Scientist: What surface does this minibinder cover? Its target is a STAS domain-containing protein from Candidatus Woesearchaeota.

The target sequence is: MGQHTRKVPGGKLLTVTIEQGRAIITGDFFLHPEEKLPLLEDALSTILVDAHDKGHSAISSDAVAPIRASLARIAQEENITMVGITPEAIAEWFVLASIDDASGNHAHGAAHAKEDF

The 93-residue starting binder is: MEKKEERKEILEKLKEYAKDDELKIQQIEVLEKELEKIKPKYQDILFIIFLAMFIVSQIIENAKDEKTRKEAMKLKYEYRKQYRDIIKKSLKQ

Backbone model:
């Protein structure tokens, strides 16, 4: 398992978790339509599978920009409104969570993110 | 019908409470959109779950102690799952 939790600057608390090869997006944000959040999670999970198929244990920080662009495209195509988070933040937290996942089961829970308030 | 009017009054008070917090106002507006698209029989339960999430968000923002913040985040996650499940049930064909 890998995880990254932090408050998005000017936003809300965001957690991206990688567990058993799947990406999970949680936190104190809102999203509309709510039932479309899995589309963003599925896109991230596909990226994980593709990276693992190519022999990579973690997602490169160089991938933040293309991942952000992919999430933004999905949000625009699906008419998804995000409140308190952004495709950039999701992409950044996802890369960090993948690195944490590759290094072992060190959870960096929500408590770290609240200390900057 | 009367419940619908009571929800509107509560939402207006929440917006007054949130007045300088654009993110909280946007969250309330997201709920208003979700309520418009779901079947009436699910509107009250969705609204109640939203209020629970809104309160838990206040706890998360104001928690000074890691244990309290972690417990509140866990509760937020469980309420968010219920929120999404209600929307999905209303939208099922």
């Amino acid at each position: 398992m890998g995880q990254h939790t932090r408050k998005v600057p000017g936003g809300k608390l965001l957690t991206v978790t990688i567990e058993q090869g799947r990406a999970i997006i949680t936190g104190d944000f809102f999203l509309h339509p709510e039932e479309k959040l899995p589309l963003l999670e599925d896109a991230l999970s596909t990226i994980l599978v593709d990276a693992h198929d190519k022999g990579h244990s973690a997602i490169s920080s160089d991938a933040v920009a293309p991942i952000r662009a992919s999430l933004a495209r999905i949000a625009q195509e699906e008419n998804i409104t995000m409140v308190g988070i952004t495709p950039e933040a999701i992409a950044e937290w996802f890369v960090l969570a993948s690195i944490d996942d590759a290094s072992g089961n060190h959870a960096h829970g929500a408590a770290h993110a609240k200390e900057d308030f | 019908m009367e419940k619908k009017e009571e929800r509107k009054e509560i939402l207006e008070k929440l917006k007054e409470y949130a007045k300088d917090d654009e993110l909280k106002i946007q969250q309330i507006e997201v709920l208003e959109k979700e309520l418009e698209k779901i079947k009436p029989k699910y509107q009250d339960i969705l609204f109640i779950i939203f209020l629970a999430m809104f309160i838990v968000s206040q706890i998360i923002e104001n928690a000074k102690d890691e244990k309290t913040r972690k417990e509140a985040m866990k509760l937020k996650y469980e309420y968010r799952k219920q929120y999404r499940d209600i929307i999905k049930k209303s939208l099922k064909q």

Colleague: It lies across several strands, their loops and the start of a helix. There the target offers hydrophobic L13, F30 and V83 among polar K12, D28, H32, E34 and E35. Every structure and outcome here is computed, and none is checked by experiment.

Scientist: Each mutant is made from the best design so far, the incumbent, and compared with it. How would binding shift if the starting binder took on R80K?

Colleague: It is predicted to weaken, so the start stays. In binder helix 4, R80 hydrogen-bonds to the backbone of target F29, rests against that residue and forms a salt bridge with target E34. Lysine keeps only the hydrogen bond, apparently gaining nothing in return.

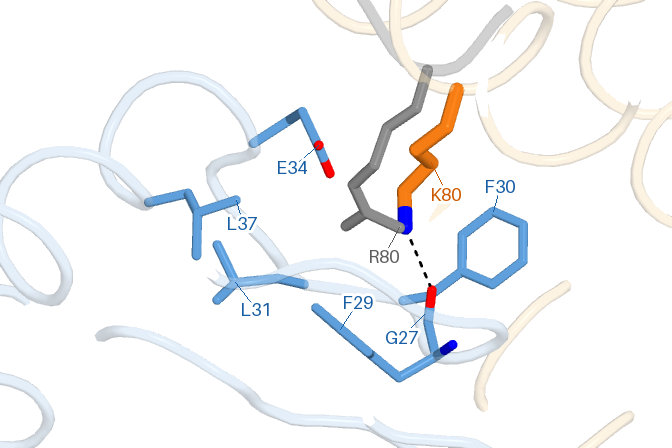
R80K is shown near target F29 and E34, with the old side chain gray, the new one orange and target residues blue. In every panel, a dashed line is a polar contact in that particular model; the text follows the consensus of the predictions, so the two can differ.

Scientist: Is L23V with R84Q beneficial, detrimental or neutral?

Colleague: Strongly detrimental, by prediction. In the incumbent, L23 of helix 2 covers target G11, K12 and G84, while R84 of helix 4 meets target E34 and E35, pairing its charge with the former. The mutant cannot be placed reliably on the target, and neither substitution can be blamed separately.

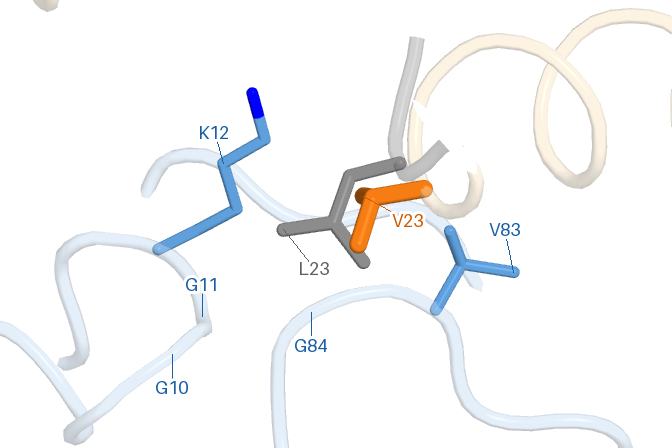
L23V is shown with target G11, K12 and G84.

Scientist: Is the binder improved by R69W with K76L?

Colleague: It appears so in the predictions, and this becomes the incumbent. Both sit in helix 4. R69 has no steady partner, whereas tryptophan spreads over target T5, L13, A113 and F117, a largely nonpolar patch suited to a broad ring. L76 trades a salt bridge with target D28 for packing against G27 and D28. Binder Q27, V30 and S57 gain contacts too. The substitutions arrive together, so the credit belongs to the pair.

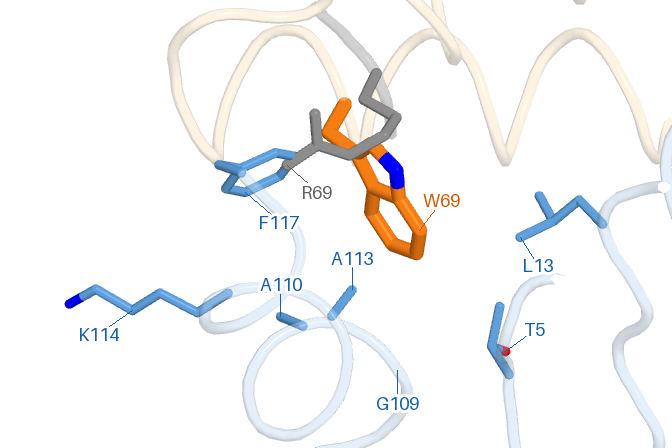
R69W is shown with target T5, L13, A113 and F117.

Scientist: What would E66K do to binding?

Colleague: Predicted binding hardly shifts, and E66 stays. This helix 4 glutamate only grazes target A111, and lysine finds no lasting contact, so reversing the charge probably has little to disturb.

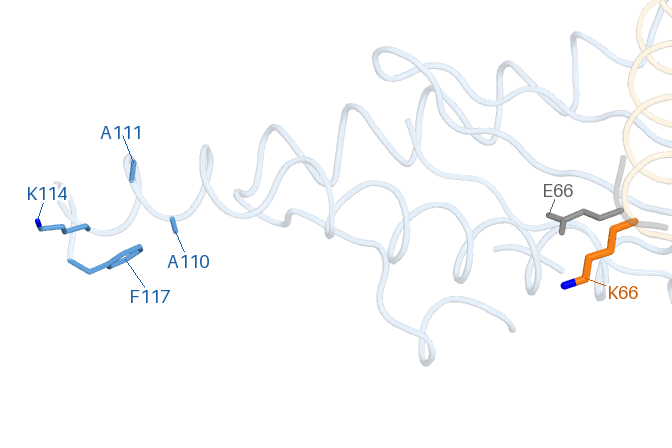
E66K is shown with target A111, K114 and F117.

Scientist: Which label fits L91R?

Colleague: Detrimental, as modelled. Near the end of helix 4, L91 leans against target E35. Arginine makes a salt bridge there, but binder K37 loses its own bridge to E35 and engages target H32, and binder I87 also loses touch with E35. The new charge pair may simply displace an existing one.

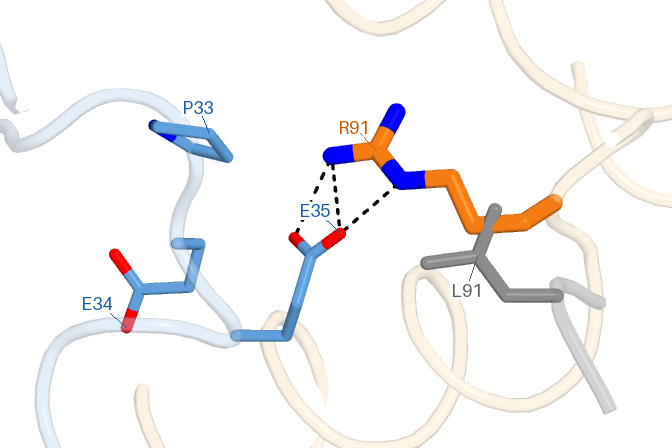
L91R is shown with target P33, E34 and E35.

Scientist: Does R84K improve the binder?

Colleague: It appears not; the prediction is about level, so R84 stays. In the incumbent, arginine lies along target E34, E35, L37 and P38 and bridges to E34. Lysine keeps only the packing against target E34, while binder I87 loses target E35 and binder K37 gains target H32. That salt bridge seems dispensable.

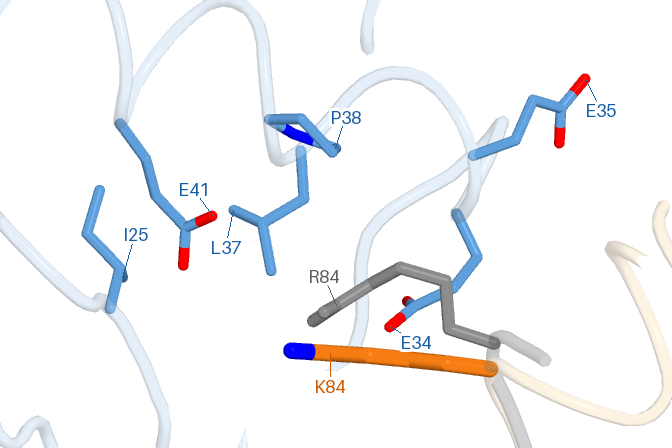
R84K is shown with target E34, E35, L37 and P38.

Scientist: How would binding respond to Q27A?

Colleague: It is expected to strengthen, and A27 is carried forward. In helix 2, Q27 touches target F30 and hydrogen-bonds to the backbone of target D28. Alanine gives up the bond but still meets the ring. Perhaps a small side chain fits more easily here, and alanine also favors a helix.

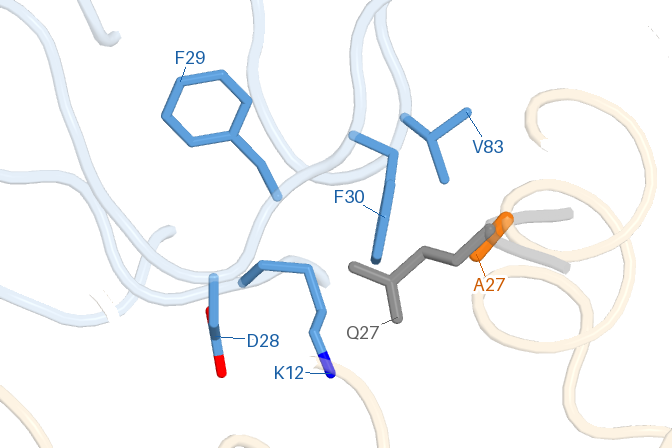
Q27A is shown with target D28 and F30.

Scientist: How would you class A27Y?

Colleague: As strongly detrimental to predicted binding. Where alanine meets only target F30, tyrosine also reaches K12, F29 and V83 and bonds to the D28 backbone. However, binder R80 loses its hydrogen bond to the backbone of target G27. With alanine ahead of both glutamine and tyrosine, I infer that bulk here disturbs how the binder sits.

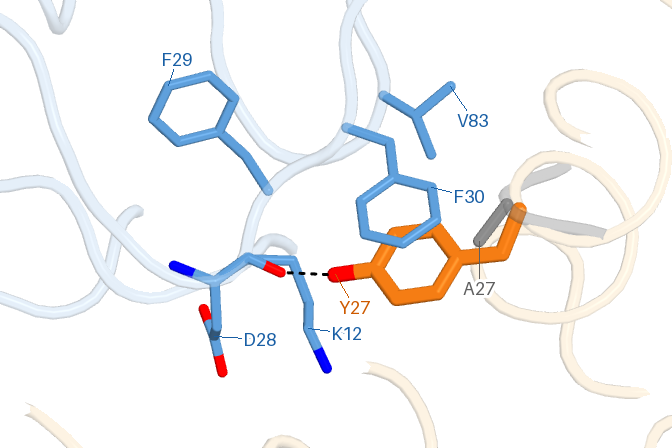
A27Y is shown with target K12, D28, F29, F30 and V83.

Scientist: Is the binder better with E34A and R80K together?

Colleague: It appears not; modelled binding worsens greatly. The binder's E34, in helix 2, hydrogen-bonds to target H32 and to the backbone of the target's own E34. Alanine can make neither bond and scarcely reaches H32. K80 keeps the backbone bonds to target G27 and F29 but loses the salt bridge to target E34, and binder V30, S57 and L76 lose some packing. R80K is already unfavorable in the starting design, so the share due to E34A is uncertain.

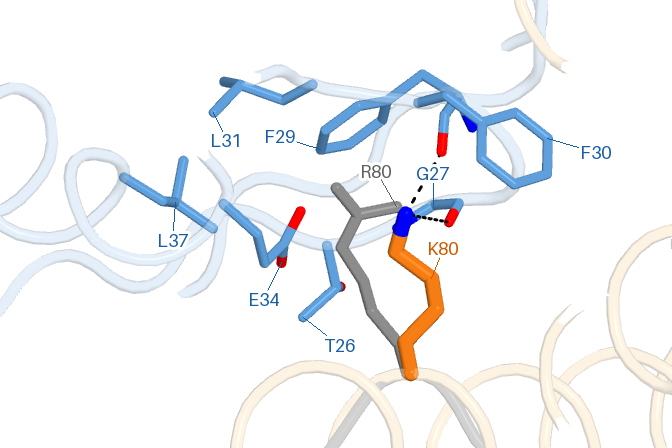
R80K is shown with target G27, F29 and E34.

Scientist: How would binding shift with R80E?

Colleague: It is predicted to stay about the same, and R80 remains. Glutamate loses arginine's contacts with target F29 and E34, but keeps the G27 backbone bond and settles against T26 and G27. Meanwhile, binder Y83 gains target F30, and binder R84 bonds to the backbone of target I25. These gains may compensate, so the lysine result cannot be read as a simple need for the salt bridge.

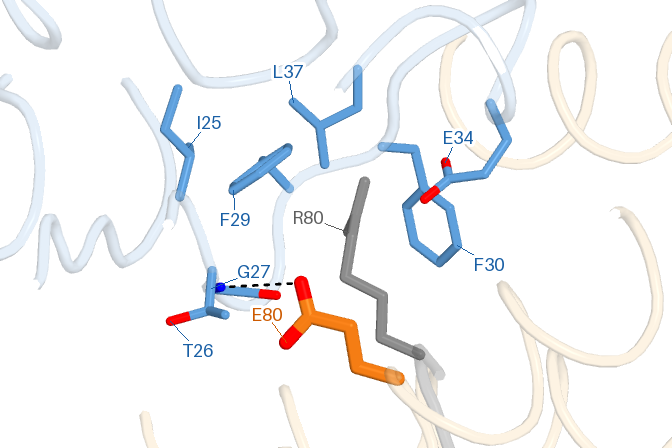
R80E is shown with target T26, G27, F29 and E34.

Scientist: Is Q26M with D65F beneficial, detrimental or neutral?

Colleague: Heavily detrimental in the prediction. Q26 in helix 2 rests on target V83, and D65, in the loop before helix 4, just brushes target F117. The mutant has no dependable bound arrangement, and those modest contacts do not explain so large a loss.

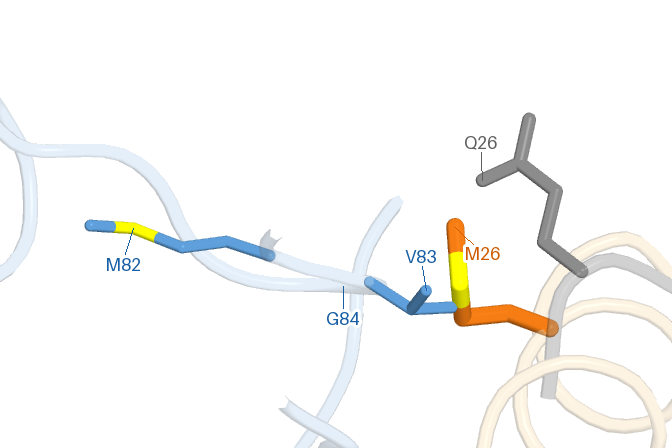
Q26M is shown near target V83, with the mutant laid onto the incumbent's pose.

Scientist: Do L23D and Q26R together improve the binder?

Colleague: It appears not; computed binding is far weaker. Aspartate leaves leucine's place against target G11 and K12 and touches V83. R26 keeps target V83 and adds a bond to the M82 backbone, but binder V30 loses target F30, and binder S57 loses its bond to target K12. Putting a charge in place of leucine may be costly, though the pair does not isolate that.

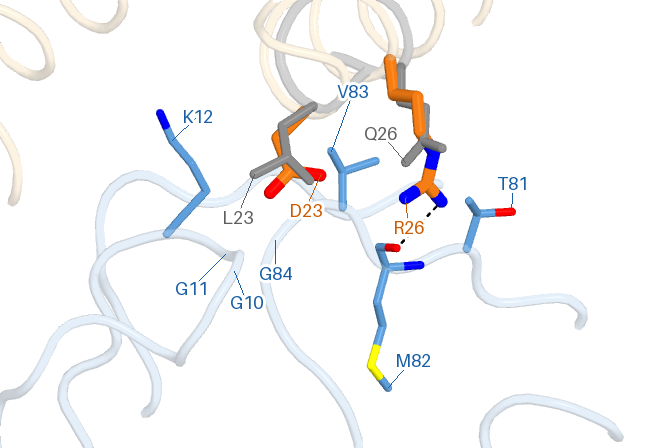
L23D and Q26R are shown with target G11, K12, M82 and V83.

Scientist: What happens to binding with S57M and D65S?

Colleague: It is predicted to weaken sharply. In helix 3, the small S57 hydrogen-bonds to target K12 and D28, while binder D65 only skims target F117. Methionine is larger and lacks the hydroxyl, which could matter, but the mutant's placement is uncertain and the loop substitution may contribute.

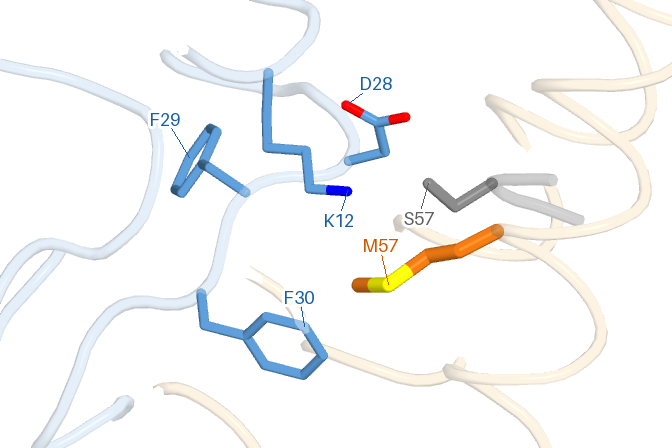
S57M is shown with target K12 and D28.

Scientist: What label would you give A63V with D65G?

Colleague: Severely detrimental, as computed. Both original loop residues make only glancing contact with target F117, yet the mutant yields no trustworthy complex. The contacts do not explain this. An altered turn between helices 3 and 4 is one possibility.

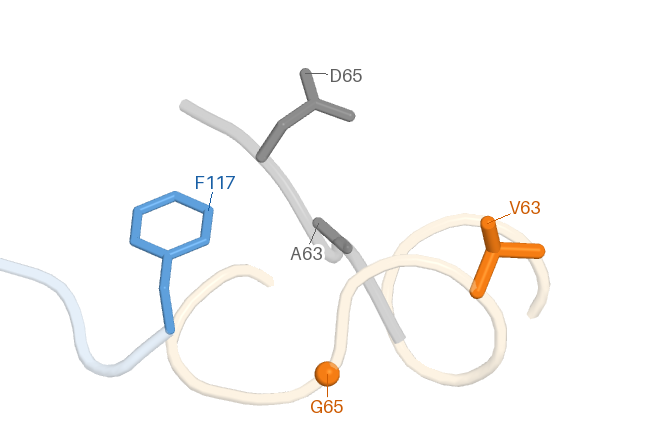
A63V and D65G are shown near target F117, with the mutant laid onto the incumbent's pose.

Scientist: Is L23Y an improvement?

Colleague: It appears not; predicted binding falls steeply. Leucine sits against target G11 and K12. Tyrosine leaves G11, spans target K12, F29, F30, V83 and G84, and bonds to the D28 backbone. It occupies much the same area as tyrosine at binder position 27, suggesting that this region accommodates an added ring poorly, despite the extra contacts.

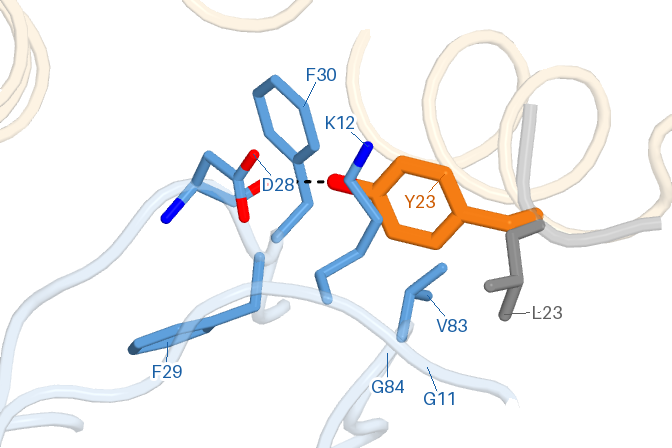
L23Y is shown with target K12, D28, F29, F30 and V83.

Scientist: How would binding change with L76H?

Colleague: It is expected to strengthen, making this the incumbent. Leucine touches target G27 and D28, while histidine keeps only D28. Binder I60 gains target D28, and binder E61 switches its salt bridge from target K12 to K7. Binder L23 and M53 lose target K12 and F30, respectively. A polar ring may suit the acidic D28 better than leucine does, though the surrounding shifts could also matter.

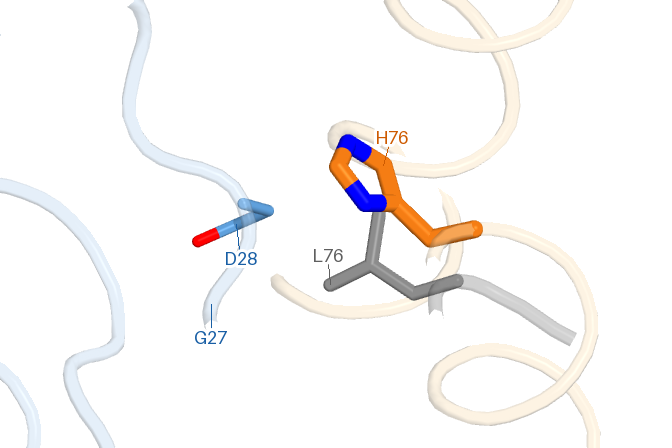
L76H is shown with target G27 and D28.

Scientist: Is S57K with L91A beneficial, detrimental or neutral?

Colleague: Detrimental by a wide margin in the predictions. Lysine removes the hydroxyl that bonds to target K12 and D28, and alanine shortens the side chain resting on target E35. A long positive side chain might crowd or repel K12, but no reliable binding position emerges, and the two effects cannot be separated.

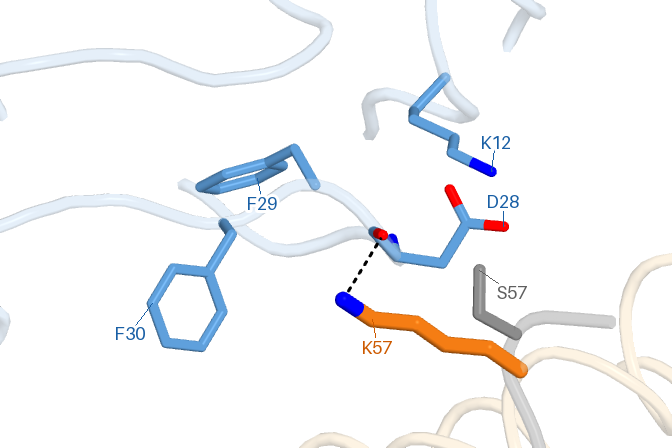
S57K is shown with target K12 and D28.

Scientist: Does L23I make the binder better?

Colleague: It appears not; predicted binding barely changes, so L23 stays. Leucine now touches target G11, whereas isoleucine meets K12 and V83, and binder E61 returns from target K7 to K12. A hydrophobic side chain of the same size seems acceptable.

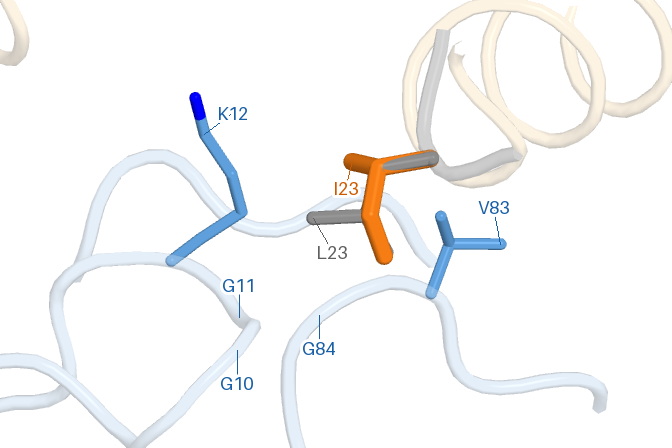
L23I is shown with target G11, K12 and V83.

Scientist: Which design comes out best overall?

Colleague: The one carrying Q27A, R69W and K76H, the last reached through leucine. It is predicted to bind far better than the start, with a confidently modelled interface.

Its sequence is: MEKKEERKEILEKLKEYAKDDELKIQAIEVLEKELEKIKPKYQDILFIIFLAMFIVSQIIENAKDEKTWKEAMKLHYEYRKQYRDIIKKSLKQ

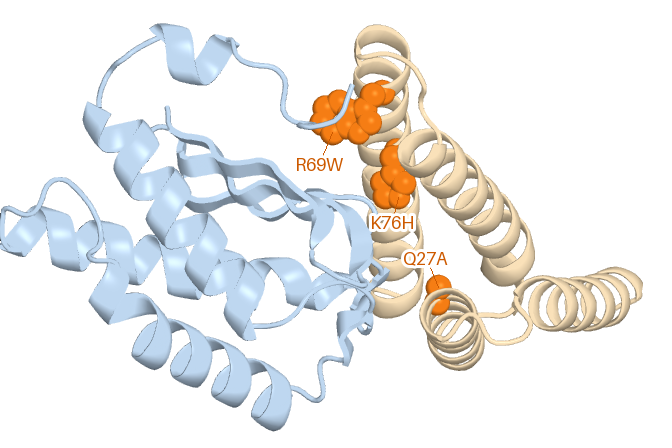
The whole final complex is shown with the target pale blue, the binder pale orange and side chains that differ from the start as orange spheres.

Scientist: So what does this target want from a binder?

Colleague: The predictions favor a small residue at binder position 27 against target F30, and histidine at 76 beside target D28. They also favor tryptophan at 69 over target L13 and F117, although its gain is seen only as part of a pair. Around these, the favored design keeps a leucine-sized hydrophobe at 23, S57 bonding to target K12 and D28, binder E34 bonding to target H32, and K37 and L91 against target E35. The case for binder S57 and E34 rests on double substitutions.

They disfavor tyrosine at 23 or 27, arginine at 91 and lysine at 80, while tolerating glutamate at 80 and lysine at 66 or 84. The binder's loop deserves caution, since every pair that alters D65 fares far worse. On this surface, side chains that fit and leave their neighbors well placed seem to count for more than added contacts or salt bridges.